# Antibody substitutions against a DUF1858 protein

The target was a DUF1858 domain-containing protein from Acidobacteriota: MFRFTDLVQGNEIVRDVKQKYPETSEVFERFGLRPSCYDCAIKVAARKVGASVDELLAEVNKAIQRKRSVTA

The starting antibody Fv, numbered sequentially along each chain, was: VH: EVQLVESGGGLVQPGGSLRLSCAASGFTLDDDIMHWVRQAPGKGLEWVASINSYIGNKYYADSVKGRFTISADTSKNTAYLQMNSLRAEDTAVYYCAREPFHSDLTGLDYWGQGTLVTVSS VL: DIQMTQSPSSLSASVGDRVTITCRASQSIDSFLAWYQQKPGKAPKLLIYSASTLQSGVPSRFSGSRSGTDFTLTISSLQPEDFATYYCQQLGPNPPFTFGQGTKVEIK

Structure prediction before any mutation:
């Protein structure tokens, strides 16, 4: 069964995602996101740093999946 | 308070060069995205260029690519637009404007008053 | 490049009228659309960002909405200070960040 409800989406808030998935903090920092936009939606954050929303989301969800694979 | 002041406009012949400056106060230039927008006399607004100084990304309208260069000097809190190979159709009022990086605001919230560039023989 | 088709190009209205201005994007821009007001000899002023969010200090008679790639600016009860030219601008996700051609709102 497809579990798309487990994927972080573009309308979710950066701070909420960082709290739920601490492993994503490095991804947001690597893309150049600053603390002042942690209350932005991810799609807005991607726009601000000049990144594709899809690219940022892919890296965020990849970090989450890697953590799950290590602990599984 | 946020304030943007453009300077460097003037009269120049076709093929000439001019450098516009946008002095910023009330915020740190390297945190926000700076835009240049121009308006030909009696015409609408045209986006020209933008820079995110922190990431280093620069973007240009097709009409100015290869001729204009946007840059920033964070030590002077100033953005620049170097305009080379100027043409008559570049005649316009040039505005600098801010897009805040640190908020969910996607829009140009502060504008300077503009500087006139006239390209005429 | 994304074309922004703004309509009407001009309109005449009376104080108290409801005014509606539309922009259509040639491709999806999500909600990355801003509305600006410009008076003669002045820089544009931001009214609405993210399609529907009112900028701080802008009167509540201004509102914005989105339906797919169609965007609407509404002035619920036109005031004397609202006679100006209005522009939409798309700001995402990728440049160029194009403007509509403008709508001049004139007093009837």
């Amino acid at each position: 069964m497809f579990r798309f409800t487990d994927l972080v989406q573009g309308n979710e808030i950066v701070r909420d995602v960082k709290q739920k998935y601490p492993e994503t903090s490095e991804v947001f920092e690597r893309f150049g996101l600053r603390p002042s936009c942690y209350d932005c939606a991810i799609k807005v954050a991607a726009r601000k740093v000049g990144a594709s929303v899809d690219e940022l989301l892919a890296e965020v969800n990849k970090a989450i999946q890697r953590k799950r694979s290590v602990t599984a | 308070e946020v304030q943007l002041v453009e300077s460097g406009g003037g009269l120049v012949q076709p093929g000439g060069s001019l450098r516009l400056s946008c002095a910023a106060s009330g915020f740190t230039l390297d945190d926000d995205i700076m835009h240049w927008v121009r308006q030909a006399p009696g015409k609408g607004l045209e986006w020209v260029a933008s820079i995110n100084s922190y990431i280093g990304n620069k973007y240009y309208a097709d009409s100015v690519k290869g001729r204009f260069t946007i840059s920033a000097d964070t030590s002077k809190n100033t953005a620049y637009l170097q305009m080379n190979s100027l043409r008559a159709e570049d005649t316009a009022v040039y505005y600098c404007a801010r897009e805040p990086f640190h908020s969910d605001l996607t829009g140009l919230d502060y504008w300077g008053q503009g500087t006139l560039v006239t390209v005429s023989s | 490049d994304i074309q922004m088709t703004q309509s009407p190009s001009s309109l005449s209205a009376s104080v108290g009228d409801r005014v509606t201005i539309t922009c259509r994007a040639s491709q999806s821009i999500d909600s990355f659309l801003a509305w600006y007001q410009q008076k003669p000899g002045k820089a544009p002023k931001l009214l609405i960002y993210s399609a529907s969010t009112l900028q701080s200090g802008v009167p509540s008679r201004f509102s914005g909405s989105r339906s797919g790639t169609d965007f609407t600016l509404t002035i619920s009860s036109l005031q004397p200070e609202d006679f100006a030219t209005y522009y939409c601008q798309q700001l995402g996700p990728n440049p160029p960040f194009t403007f509509g051609q403008g709508t001049k709102v004139e007093i009837k």

Every structure and binding effect here was computed rather than measured, so however believable, each remains a prediction.

## CDR-H3 and its neighbors

We began with VH S103→W and VL L91→Y. The serine, in CDR-H3, grazed target S36, C37, C40, V44 and K48, while the leucine, in CDR-L3, hydrogen-bonded through its backbone to target R47. Predicted binding was far weaker, and the candidate could not be placed reliably on the target. Either large ring might have crowded the interface.

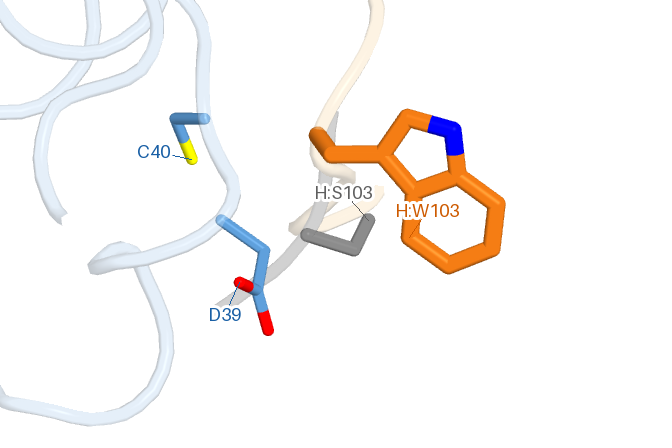
VH S103→W is shown near target D39 and C40, with the old side chain gray, the new one orange and target residues blue. Throughout, dashed lines are the polar contacts of just the one model drawn; the description keeps to bonds found in a majority of the models.

Next came VH I33→D in CDR-H1 and VH F101→Y in CDR-H3. Both original residues lay against target K48, and the phenylalanine also met target R34 and V49. The pair was predicted to be tolerated, without displacing the starting design as incumbent. The aspartate found no lasting partner, while the tyrosine hydrogen-bonded to the target R34 backbone and rested on R34, C37 and K48. That bond may have offset losses elsewhere, including the salt bridge from VH E99 to target K48.

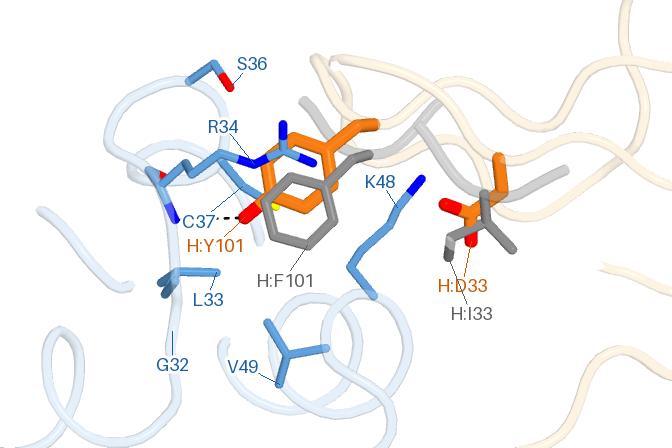
VH F101→Y and I33→D are shown with target R34, C37, K48 and V49.

VH I33→R then replaced the same isoleucine beside target K48. Predicted affinity fell, and no dependable binding arrangement emerged. Since aspartate had been accepted here in a pair, the likely trouble was a long, positive side chain facing a lysine.

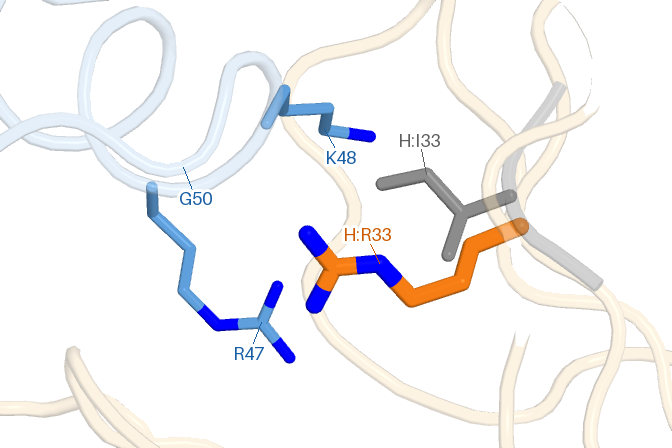
VH I33→R is shown with target R47, K48 and G50.

Another candidate combined VH E99→P with VL L91→V. The CDR-H3 glutamate formed salt bridges with target R47 and K48, and the leucine's backbone bonded to that same arginine. Together they were predicted to be severely damaging, leaving the complex unresolved. Proline removed the charge and could have distorted the loop, though the valine may have contributed too.

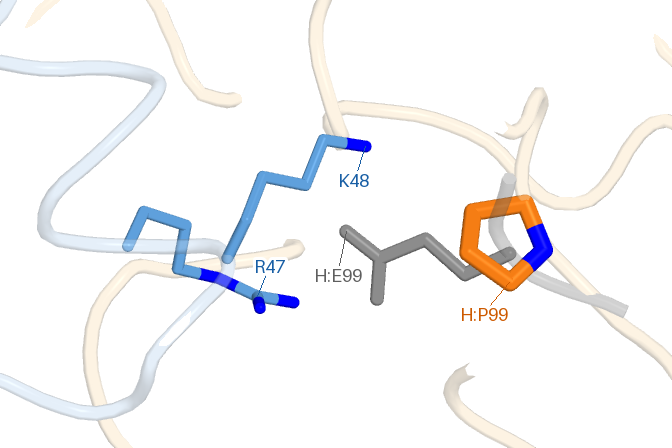
VH E99→P is shown near target R47 and K48, with the variant laid onto the earlier design's pose.

VH F101→H changed only the ring lying against target R34, K48 and V49. Predicted binding held about level, and the incumbent stayed. Histidine leaned on target C37 and K48 and made a backbone hydrogen bond to S36, while VH H102 lost its contact with that serine. Apparently this position could trade one set of contacts for another.

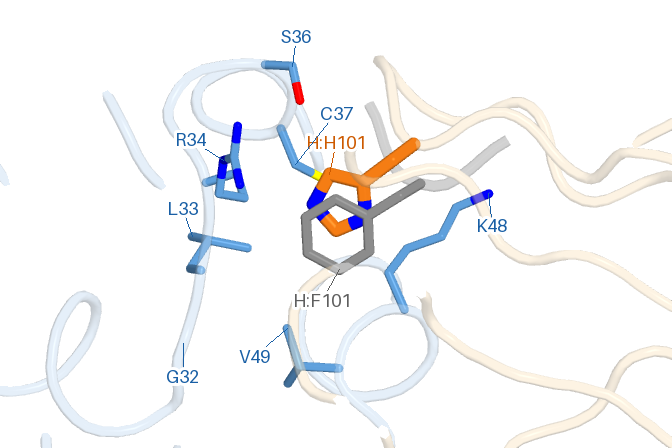
VH F101→H is shown with target R34, S36, C37, K48 and V49.

We then saw VH E99→Y together with VH H102→Y, replacing the partner of target R47 and K48 and the histidine resting on target S36. Predicted affinity dropped steeply, with no trustworthy model of the complex. Loss of the acid was again a suspect, but again it had not been changed alone.

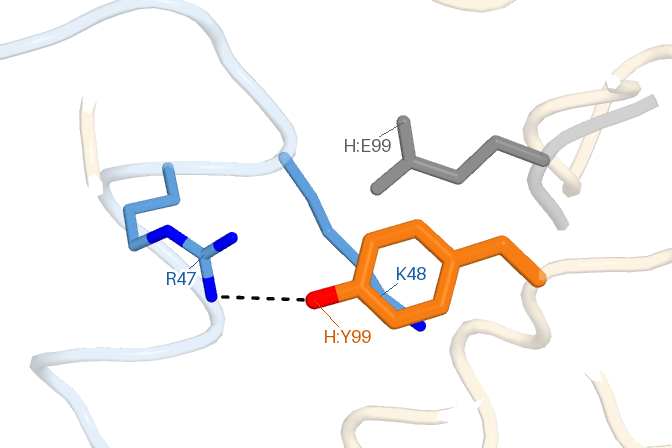
VH E99→Y is shown with target R47 and K48.

## Around the target's loop residues

In CDR-H2, VH Y54→N replaced a ring that lay against target R34. The substitution was predicted to be neutral and was not retained. Asparagine hydrogen-bonded to the arginine, so a polar contact seemed able to stand in for aromatic packing.

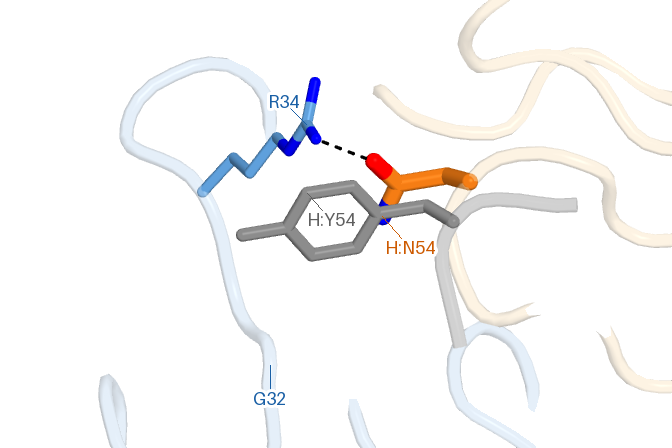
VH Y54→N is shown with target G32 and R34.

Back in CDR-H3, VH F101→I arrived with VH D104→N. The phenylalanine touched target R34, K48 and V49, whereas the aspartate only brushed target C40 and V44. This combination was predicted to boost binding and became the incumbent. Isoleucine kept the K48 contact, and asparagine settled against C40 and hydrogen-bonded to the backbone of target A41. VH Y54 and H102 gained hydrogen bonds to target R34 and S36, respectively, although VH D31 lost its salt bridge to R34. A neutral amide may have suited a loop that carried its own acid, target D39, but neither substitution could take sole credit.

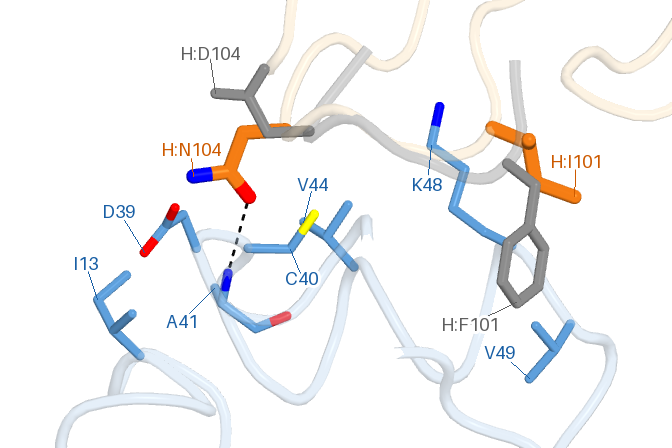
VH F101→I and D104→N are shown with target C40, A41, V44 and K48.

## The helical face

On that new background, VL F32→V shrank a CDR-L1 residue that spread across target K43, V44 and R47. Predicted binding became much weaker, and the antibody's placement was uncertain. A short, branched side chain probably could not cover the valine and the hydrocarbon stems of the lysine and arginine as the flat ring had.

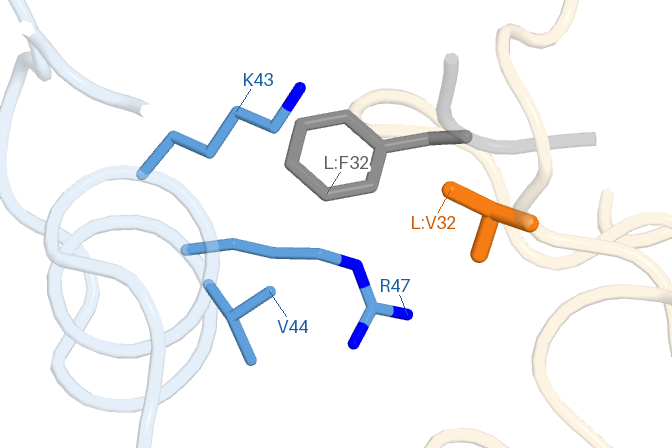
VL F32→V is shown with target K43, V44 and R47.

## Where loop and helix meet

VH S103→Q lengthened the serine that lightly touched target C37, C40, V44 and K48. It was predicted to diminish binding. Glutamine still only skimmed the target, and VH Y54 lost its hydrogen bond to target R34 and its contact with V49, even as VH D31 and I33 regained theirs. The extra length perhaps shifted the fit without adding anything useful itself.

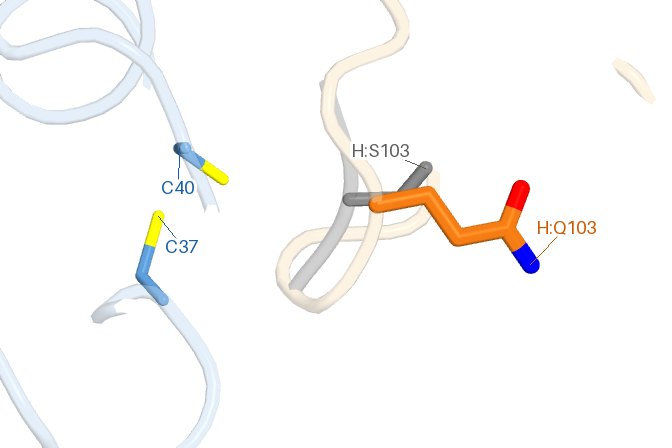
VH S103→Q is shown with target C37 and C40.

One position earlier, VH H102→D replaced a histidine that rested on target S36 and hydrogen-bonded to it. Predicted affinity rose sharply, making this candidate the incumbent. Aspartate stayed against S36 and formed a salt bridge with target R34. VH D31 recovered its own bridge to that arginine and VH I101 moved against it, while VH Y54 gave up its hydrogen bond. Surrounding the positive group with acids probably explained the gain.

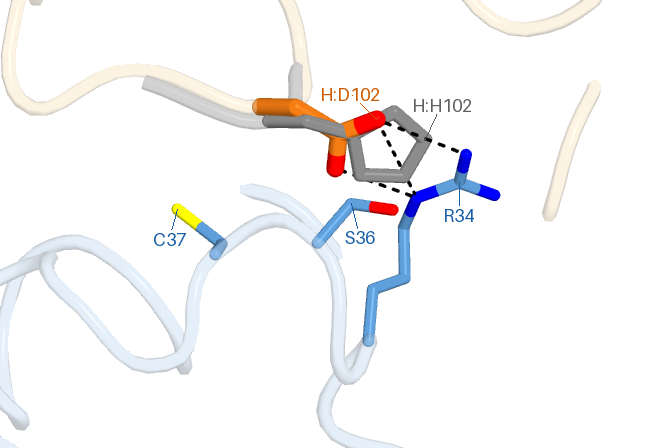
VH H102→D is shown with target R34, S36 and C37.

The following candidate carried VH I55→P in CDR-H2 and VH T106→I in CDR-H3, where the old residues contacted target V49 and R47, respectively. Predicted binding was weaker. Proline hardly reached V49, and the new isoleucine met target V44 instead of R47. VH Y54 also left V49, and VH D31 and I101 no longer pressed against target R34. The looser coverage may have been responsible, though the two substitutions were not separated.

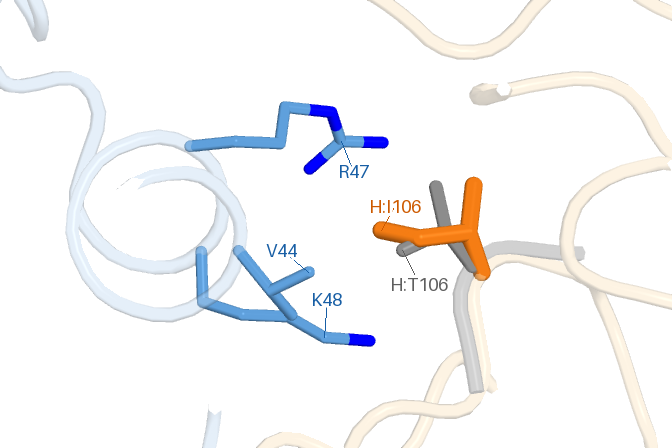
VH T106→I is shown with target V44, R47 and K48.

VH E99→Y was then tried by itself, removing the glutamate paired with target R47 and K48. It was predicted to be highly damaging, and no convincing complex formed. This isolated what the earlier pairs had suggested: the position probably needed a negative charge, which neither tyrosine nor proline supplied.

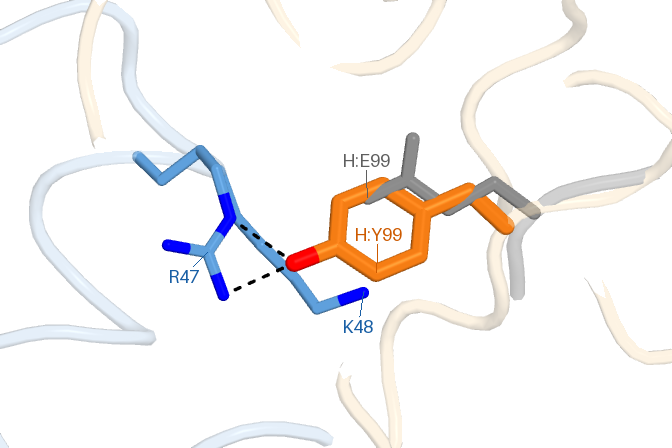
VH E99→Y is shown beside target R47 and K48.

VH D102→H and VH N104→D restored two starting residues. The aspartate had been bridging to target R34 and touching S36, and the asparagine had been engaging target C40 and the A41 backbone. Predicted affinity fell a long way. Histidine bonded to S36 again but offered no salt bridge, while the restored aspartate kept the A41 bond and lost C40. The missing bridge likely mattered, given the earlier single substitution at VH 102, but the share due to VH 104 remained unknown.

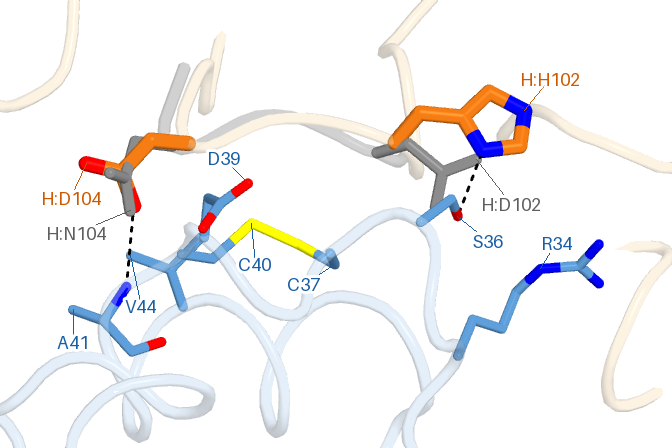
VH D102→H and N104→D are shown with target R34, S36, C40 and A41.

## CDR-H2 and CDR-H3 along the target's flank

VH N52→F replaced a CDR-H2 asparagine that hydrogen-bonded to the backbone of target K48. Predicted binding was essentially unchanged, so the incumbent remained. The ring lay against the lysine instead, and that packing apparently made up for the bond.

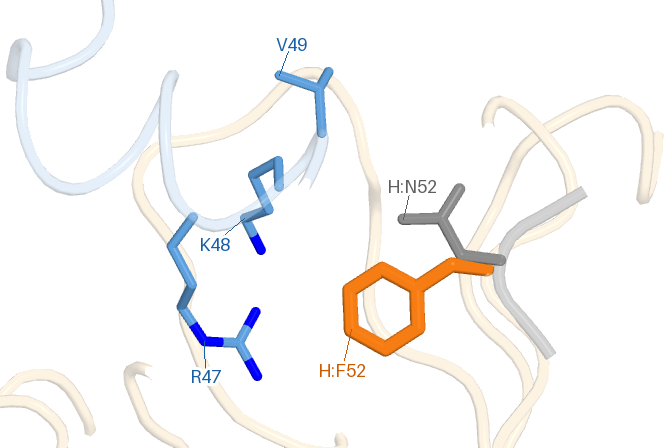
VH N52→F is shown with target R47, K48 and V49.

Nearby, VH Y54→L exchanged the tyrosine that now spanned target R34 and V49. The substitution was predicted to diminish binding. Leucine reached only the arginine, and VH D31 and I101 stopped packing against it. Leucine had neither tyrosine's breadth nor asparagine's ability to hydrogen-bond, which might explain the difference, although asparagine had been tried on an earlier background.

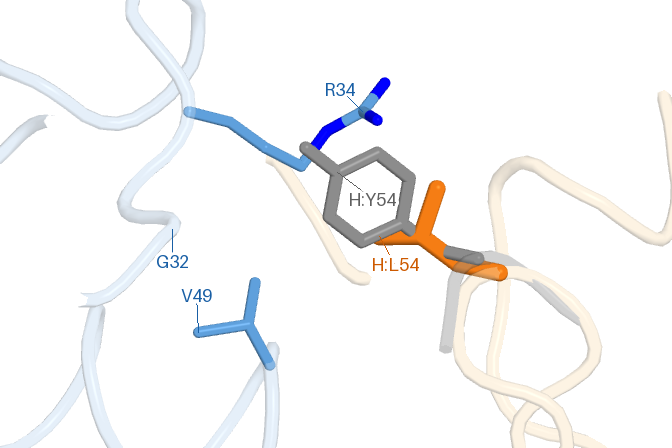
VH Y54→L is shown with target G32, R34 and V49.

VH I101→V was paired with VH S103→Y. The isoleucine rested on target R34, and the serine sat at the edge of target C37, C40, V44 and K48. Predicted binding was substantially weaker. Valine contacted R34 and K48, but tyrosine made only glancing contacts, and the salt bridge from VH D102 to target R34 disappeared. Bulk at VH 103 may have displaced its acidic neighbor, consistent with the other enlargements there, though valine could not be cleared.

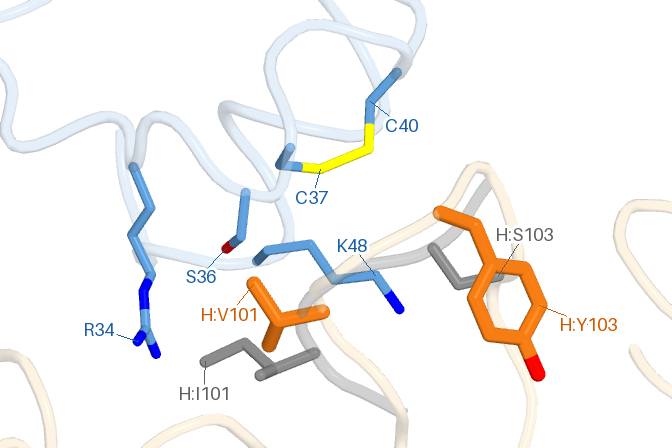
VH I101→V and S103→Y are shown with target R34, S36, C37, C40 and K48.

## What the target asked of a binder

The best design carried VH F101→I, H102→D and D104→N. Its predicted binding was far stronger than that of the starting antibody, and its interface was modelled with confidence.

Its sequence was: VH: EVQLVESGGGLVQPGGSLRLSCAASGFTLDDDIMHWVRQAPGKGLEWVASINSYIGNKYYADSVKGRFTISADTSKNTAYLQMNSLRAEDTAVYYCAREPIDSNLTGLDYWGQGTLVTVSS VL: DIQMTQSPSSLSASVGDRVTITCRASQSIDSFLAWYQQKPGKAPKLLIYSASTLQSGVPSRFSGSRSGTDFTLTISSLQPEDFATYYCQQLGPNPPFTFGQGTKVEIK

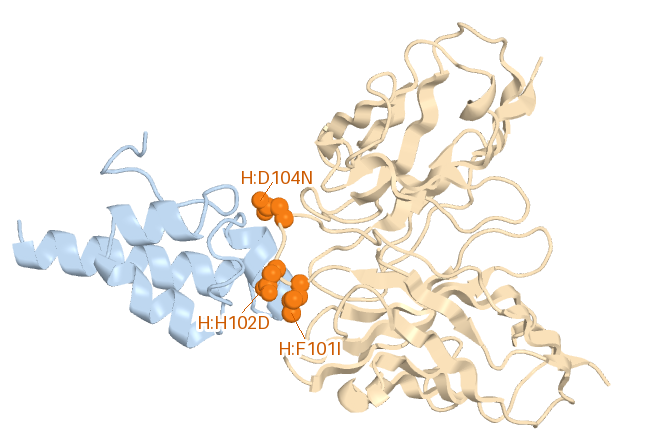
The final complex is shown with the target pale blue, the binder pale orange and side chains differing from the start as orange spheres.

Above all, the predictions favored acids facing the target's positive side chains. VH E99 paired with target R47 and K48, and VH D102 joined VH D31 at target R34. VL D30 likewise met target K43, although neither it nor VH D31 was varied.

They also favored a broad ring at VL 32 across target K43, V44 and R47, and a small residue at VH 103. Isoleucine at VH 101 and asparagine at VH 104, beside target C40 and A41, were predicted to be advantageous as a pair. There was more freedom at VH 52, which accepted an amide or a ring, and at VH 54, where tyrosine or asparagine appeared suitable.

The predictions argued against removing the acids at VH 99 and 102, shrinking VL F32, enlarging VH S103, putting leucine at VH 54, or placing arginine at VH 33 opposite target K48.